# Editing a nanobody against a RelE/ParE family toxin

Our target is a bacterial type II toxin-antitoxin system toxin of the RelE/ParE family: MNHHILFTPQALEDLAQLDTPVAKRIIEKIQWLAEHLDQIQPETLTGAFANLYKLRVGHWRILYTIDAAQSQLTIHVIAHRRNVYKT

Our starting nanobody, numbered sequentially along the chain: QVQLVESGGGLVQPGGSLRLSCAASGITINDLSVGWYRQAPGKQRELVARSDDDDDAEYADSVKGRFTISRDNDKSTVYLQMNSLKPEDTAVYYCNIQWYNAAAGRREQSWGQGTQVTVSS

The two are predicted to dock like this:
């Protein structure tokens, strides 16, 4: 089952700042996620932030949302684990 | 909404210990960035300890080896264990939690009201 992948402007900017090998690895994992989402249990960020999920790729974290009705996966943030929430 | 309430501050002699608690409501702290800051009179607020989602913690140089940040996710509570306290540790201590708000498309944070720690003979 293929979900359509969308990137927020923030996520595109995040990708552009990564070294190419890191960006390629992260993109490959996001593509894998979109293809296998119905076969896995996504890691949910709980509490008041229902529908926000986290994907881990090495020391990198990807925050995303799912719209199952539209088969849509939206990437919000791509950051090193220490910077995911830093303002 | 998100509210943070610190407790456990007080007056303690040099060399003593205190454990600060920060009770979070309206949010589950699992996988969030949590931290403790302090502000002494006439000084800027400074980072004391911060923890992300992997038990990796960052400490100010002045507290390394003496202070330990931890959390109990089931109680939505963040802790700061403070050992070997010094007069220089006297400050108001503030809890901070940072998260991502997907609906708003931005990072957000919350601060507690602070708890006073006084280290004096």
């Amino acid at each position: 089952m293929n979900h359509h992948i969308l990137f927020t402007p923030q996520a595109l900017e995040d990708l552009a700042q990564l070294d190419t090998p890191v960006a390629k690895r992260i993109i490959e994992k996001i593509q894998w996620l979109a293809e296998h989402l119905d076969q896995i249990q996504p890691e949910t960020l709980t509490g008041a932030f229902a529908n926000l999920y986290k994907l881990r790729v090495g020391h990198w974290r990807i925050l995303y949302t799912i719209d199952a009705a539209q088969s849509q996966l939206t990437i919000h943030v791509i950051a090193h684990r220490r910077n995911v929430y830093k303002t | 909404q998100v509210q943070l309430v610190e407790s456990g501050g007080g007056l303690v002699q040099p060399g003593g210990s205190l454990r600060l608690s920060c009770a979070a409501s309206g949010i589950t702290i699992n996988d969030l960035s949590v931290g403790w800051y302090r502000q002494a009179p006439g000084k800027q607020r400074e980072l004391v300890a911060r923890s992300d989602d992997d038990d990796d913690a960052e400490y100010a140089d002045s507290v390394k080896g003496r202070f330990t940040i931890s959390r109990d996710n089931d109680k939505s509570t963040v802790y700061l264990q403070m050992n070997s306290l010094k007069p220089e540790d006297t400050a108001v201590y503030y809890c901070n939690i940072q998260w991502y708000n997907a609906a708003a498309g931005r990072r957000e944070q919350s601060w507690g009201q602070g708890t006073q720690v006084t280290v004096s003979s």

Every structure and every effect on binding here is computed, not measured in a laboratory.

## 1. Y100D/R107Q

We begin in the binder's CDR3. Tyr100 lies against the target's Leu52, Leu63, His76, Val77 and Tyr85, and hydrogen-bonds to His76. Arg107 bonds to the target backbone at Val84 and Lys86 and rests along Tyr85 to Thr87.

For this variant, binding probably deteriorates sharply. No reliable pose emerges. Putting a charge into a largely hydrophobic patch is a plausible cause, though shortening Arg107 may also hurt.

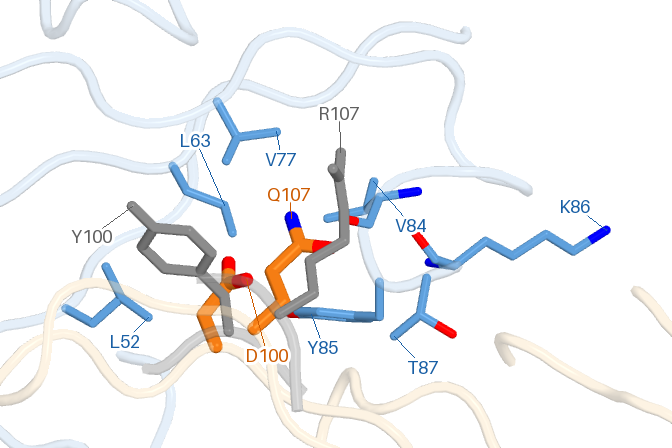
Y100D/R107Q overlaid on the earlier pose near the target's Leu52, Leu63 and Tyr85, with old side chains gray, new ones orange and target residues blue. Throughout, dashed lines are the polar contacts of just the one model drawn; some don't hold up in repeat predictions, and the text doesn't count them.

## 2. S33K/R107K

Next, Ser33 in CDR1, which sits against the target's Tyr85, changes together with Arg107.

The pair renders the binder far less potent, by prediction, and its placement is uncertain. Lysine may be too long for position 33, and at 107 it keeps the charge without arginine's flat, bond-rich tip.

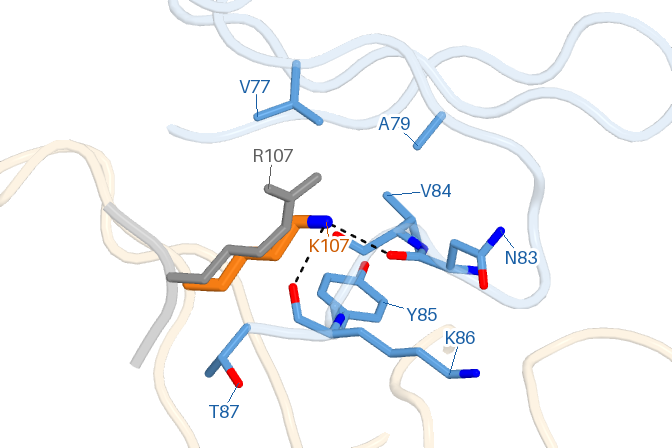
R107K near the target's Val84, Tyr85 and Lys86.

## 3. D31G/R107N

Arg107 now changes with CDR1's Asp31, which forms salt bridges to the target's Lys54 and Arg56, touches Leu45 and makes a backbone bond to Tyr85.

The predicted effect is greatly weakened binding, again with no dependable pose. Glycine cannot form salt bridges and asparagine lacks arginine's reach, so either could be responsible.

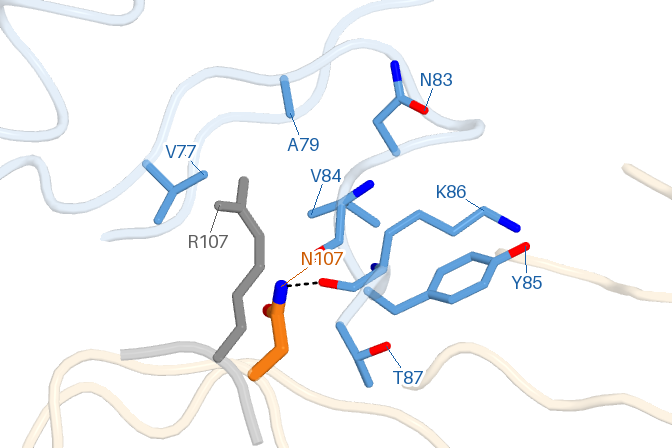
R107N near the target's Val84, Tyr85 and Lys86.

## 4. D52E

Over in CDR2, Asp52 only grazes the target's Arg81 and Arg82.

For D52E, binding probably persists about unchanged. The longer glutamate settles against Arg82, apparently to little benefit. We keep the starting sequence as the working design.

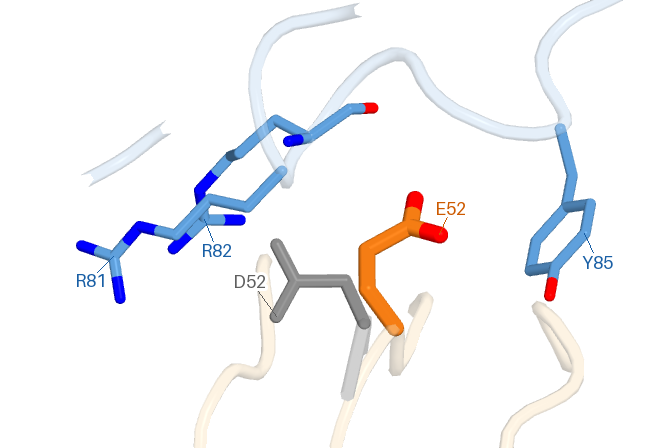
D52E beside the target's Arg81, Arg82 and Tyr85.

## 5. T28N/Y100L

Thr28 in CDR1 brushes the target's Thr46 and Gly47, while Tyr100 covers the patch around Leu63 and His76.

These edits are predicted to make the binder much less potent, and no trustworthy complex forms. Leucine is hydrophobic but has neither ring nor hydroxyl, so greasiness alone may not suffice here. We cannot clear T28N, however.

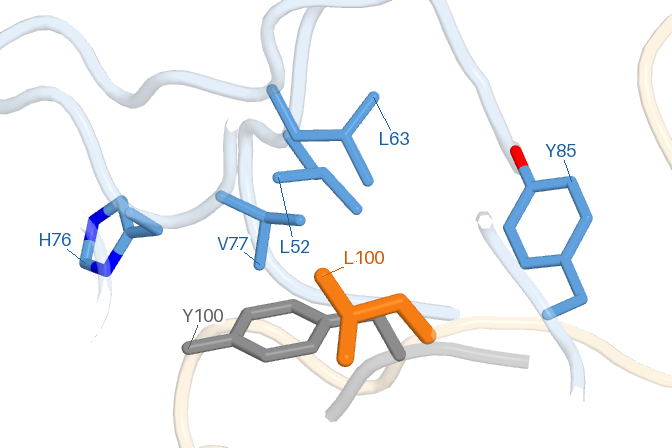
Y100L among the target's Leu52, Leu63, His76 and Val77.

## 6. L32G/W99F

Leu32 in CDR1 leans on the target's Tyr85, and Trp99 in CDR3 on its Phe49.

In the prediction, this pair strengthens binding, and it becomes the working design. Phe99 still meets Phe49, Gly32 hardly reaches Tyr85, and the binder's Arg107 lets go of Thr87. The contacts don't explain the gain; perhaps less bulk lets the loops settle.

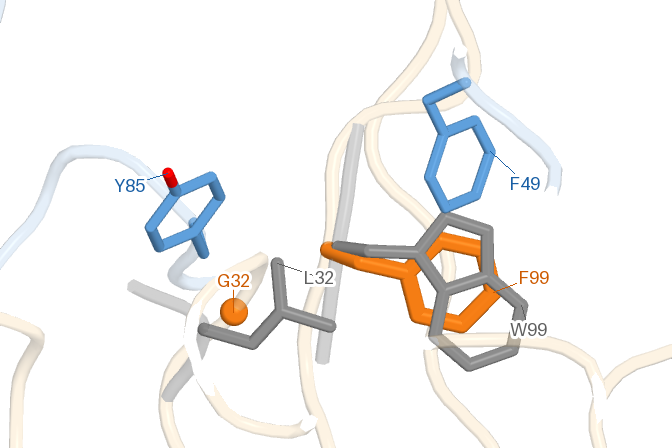
L32G/W99F with the target's Phe49 and Tyr85.

## 7. S33E/F99D

Now Ser33, against the target's Tyr85, and Phe99, against its Phe49, both become acids.

Binding probably deteriorates severely, and the binder finds no convincing position. Although the target offers many basic residues, these two positions face aromatic rings, which likely make poor partners for a carboxylate.

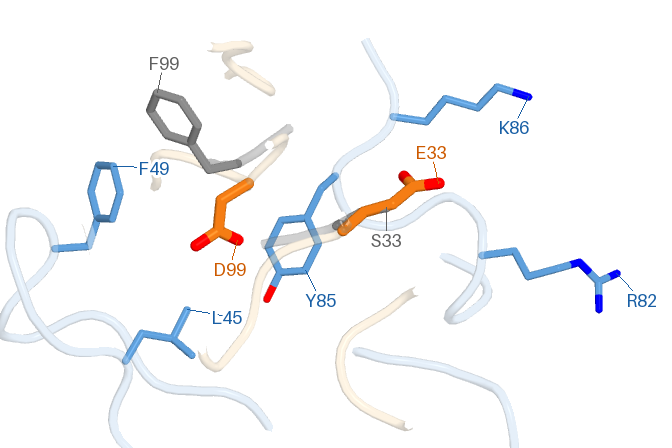
S33E/F99D overlaid on the earlier pose near the target's Phe49 and Tyr85.

## 8. T28I

In the working design, Thr28 hydrogen-bonds to the target's Thr46.

T28I leaves the binder about as potent as before, by prediction. Isoleucine trades that bond for packing on Thr46, and the binder's Asp52 loses a salt bridge it had formed with Arg81. The hydroxyl seems dispensable, but we retain threonine.

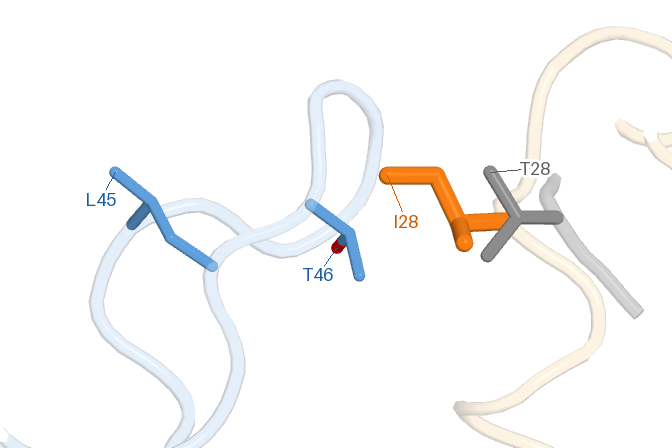
T28I beside the target's Leu45 and Thr46.

## 9. A57T

Ala57 in CDR2 has no lasting contact with the target.

The computed effect of A57T is stronger binding, so we carry it forward. Threonine makes no steady contact either. Nearby, the binder's Asp53 gains a hydrogen bond to Tyr85 but loses its salt bridge to Arg61, while Asp52 and Asp54 lose theirs to Arg81. I would infer an indirect effect on loop shape.

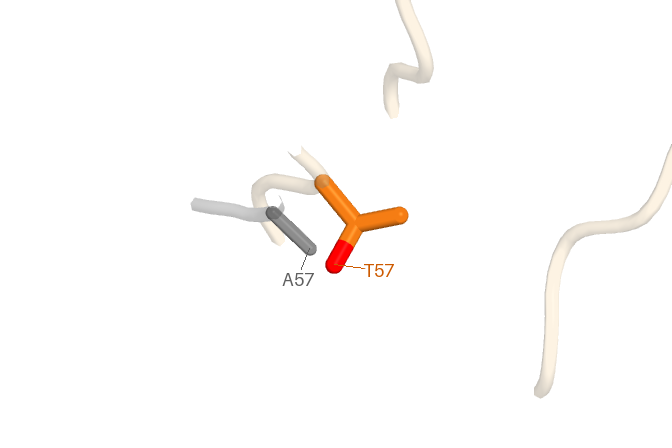
A57T, with no target residue close enough to draw.

## 10. D56L/N101R

Asp56 in CDR2 forms a salt bridge with the target's Arg81, and Asn101 in CDR3 rests on its Phe49.

For this variant, binding probably stays much the same. Leu56 lies along Arg81 and Arg82, and Arg101 remains on Phe49. The binder's Asp52 gains a salt bridge to Arg82, while Asp53 loses its bond to Tyr85. Gains and losses may cancel, and neither edit stays.

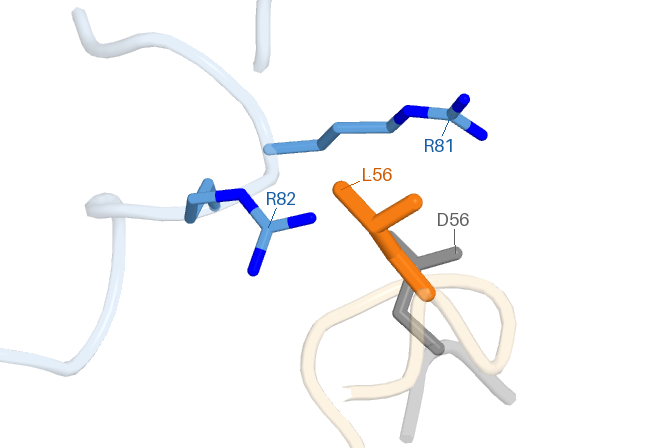
D56L beside the target's Arg81 and Arg82.

## 11. D52N/D56I

Here two CDR2 acids change: Asp52, at the fringe of the target's Arg81 and Arg82, and Asp56, paired with Arg81.

Together the edits render the binder more potent in the prediction, and both join the working design. Asn52 hydrogen-bonds to Arg81's backbone, Ile56 packs along both arginines, and the binder's Asp54 regains its bridge to Arg81. Thinning a crowded cluster of acids may help those that remain, though neither edit can take sole credit.

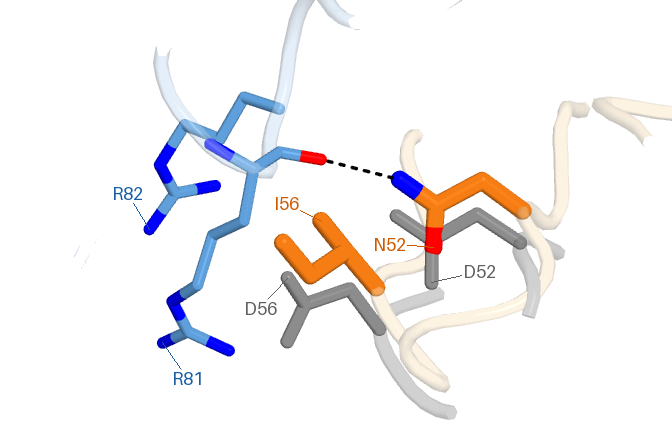
D52N/D56I with the target's Arg81 and Arg82.

## 12. E58G/N101Y

CDR2's Glu58 now forms a salt bridge with the target's Lys86, and Asn101 still rests on Phe49.

The predicted result is much weaker binding. Gly58 loses hold of the target, and Tyr101 only skims Ala48 and Phe49, although the binder's Asp31 now reaches Phe49. The missing bridge, a poorly seated ring, or both could be the cause.

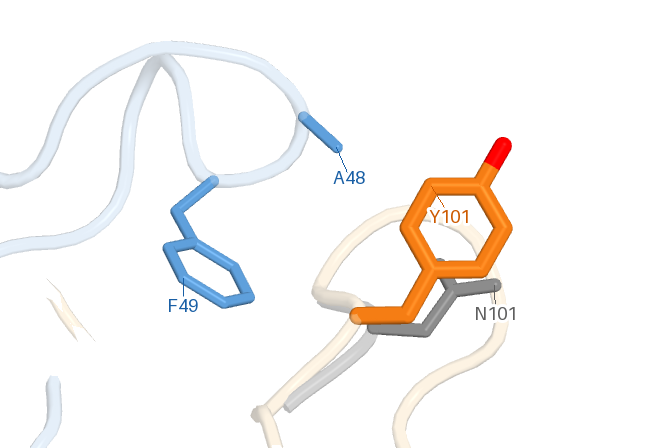
N101Y near the target's Ala48 and Phe49.

## 13. D53S

Asp53 in CDR2 pairs with the target's Lys54, and both rests on and hydrogen-bonds to Tyr85.

For D53S, binding probably deteriorates. Serine scarcely reaches either partner, and the binder's Asp54 loses its bridge to Arg81; a new backbone bond from Asp31 to Tyr85 evidently doesn't compensate. This single edit suggests that aspartate's charge and reach matter here.

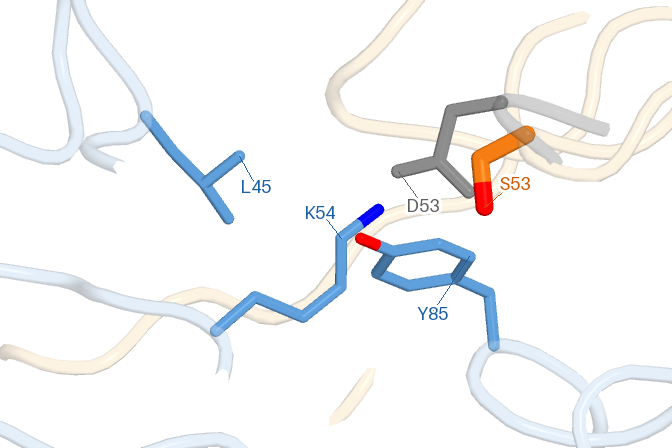
D53S near the target's Leu45, Lys54 and Tyr85.

## 14. D31S/Y100N

Asp31 now sits on the target's Leu45 and Thr46, bonding to Thr46 and the backbone there and at Gly47. Tyr100 holds its original patch.

These edits are expected to leave the binder far less potent, with no credible pose. Like aspartate and leucine, asparagine probably cannot replace the ring at 100, but shortening Asp31 may contribute.

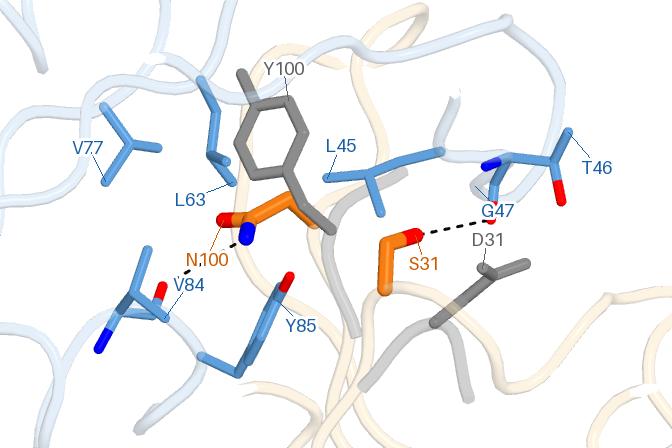
D31S/Y100N near the target's Thr46, Gly47, Leu63 and Val77.

## 15. I56L/F99Y

Ile56 lies along the target's Arg81 and Arg82, and Phe99 against its Phe49.

As modelled, this pair weakens binding. Leu56 keeps both partners, but Tyr99 leaves Phe49 and merely grazes Tyr85. The binder's Asn52 loses its bond to Arg81's backbone, and Asp53 shifts from Tyr85 toward Arg61 and Arg81. The added hydroxyl may displace the ring, or leucine may disturb CDR2.

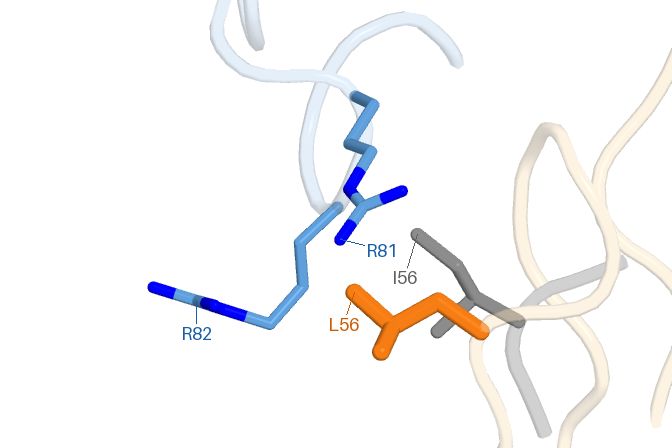
I56L beside the target's Arg81 and Arg82.

## 16. D54N/R107K

Asp54 in CDR2 forms salt bridges with the target's Arg56, Arg61 and Arg81. Arg107 grips the backbone at Val84 and Lys86 and lies on Tyr85 and Thr87.

Binding probably deteriorates greatly. Asn54 hydrogen-bonds to Lys54, Arg61 and Arg81's backbone, but the salt bridges are gone. Lys107 keeps the backbone bonds while trading Tyr85 and Thr87 for Val77. Hydrogen bonds alone seem unable to make up for the lost charge pairing and packing.

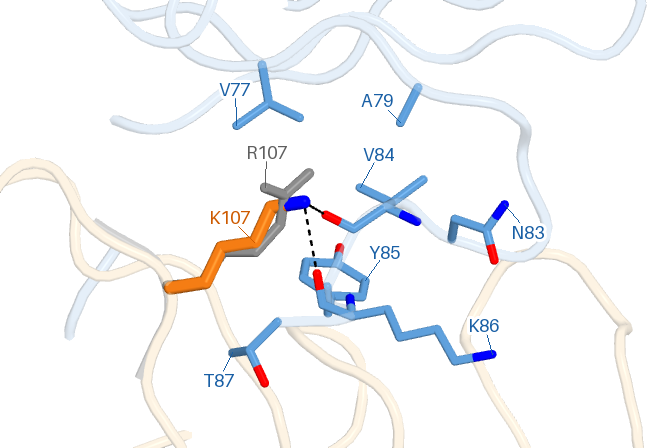
R107K with the target's Val77, Val84, Tyr85 and Lys86.

## 17. S33N/D53E

Ser33 and Asp53 both touch the target's Tyr85, and Asp53 also pairs with Lys54.

The pair renders the binder far less potent, by prediction. Yet Asn33 still meets Tyr85, and Glu53 keeps the salt bridge and hydrogen bond. The binder's Asp31 gains a bridge to Lys54, Asp54 stops packing on Arg81, and its Arg50 comes near the like-charged Lys86. Crowding and repulsion are plausible, though the contacts hardly explain so large a drop.

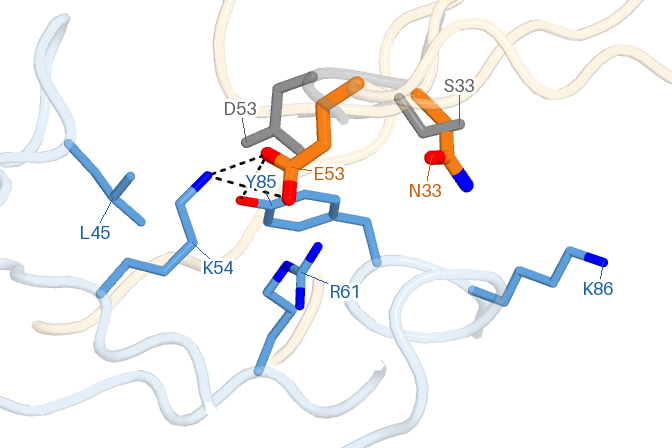
S33N/D53E near the target's Lys54, Tyr85 and Lys86.

## What this target wants

Design 11 is the best overall, carrying L32G/D52N/D56I/W99F/A57T, with a confidently modelled interface and far better predicted binding than the start: QVQLVESGGGLVQPGGSLRLSCAASGITINDGSVGWYRQAPGKQRELVARSNDDDITEYADSVKGRFTISRDNDKSTVYLQMNSLKPEDTAVYYCNIQFYNAAAGRREQSWGQGTQVTVSS

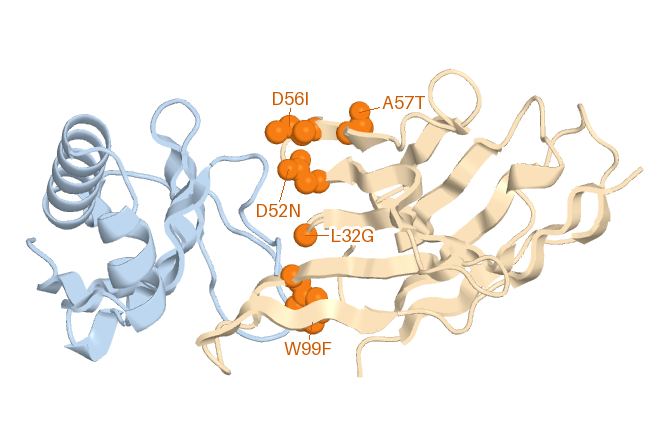
The final complex, with the target pale blue, the binder pale orange and side chains that differ from the start as orange spheres.

In CDR3, the predictions favor tyrosine at 100 for the target's patch around Leu63 and His76, phenylalanine at 99 against Phe49, and arginine at 107 along Val84 to Thr87. Every design replacing Tyr100 or Arg107 fares far worse, though always with a second edit.

In CDR2, they favor well-placed acids: the binder's Asp53 for the target's Lys54 and Tyr85, Asp54 for Arg56, Arg61 and Arg81, and Glu58 for Lys86. Around these, they prefer neutral Asn52 with Ile56 at the target's Arg81 and Arg82, and threonine at 57, away from the interface.

In CDR1, they favor Asp31 by the target's Thr46 and small residues at 32 and 33 near Tyr85. They argue against serine at 53 and, on the evidence of paired edits, against enlarging Ser33, neutralizing Asp54, or putting acids against the target's hydrophobic and aromatic surfaces.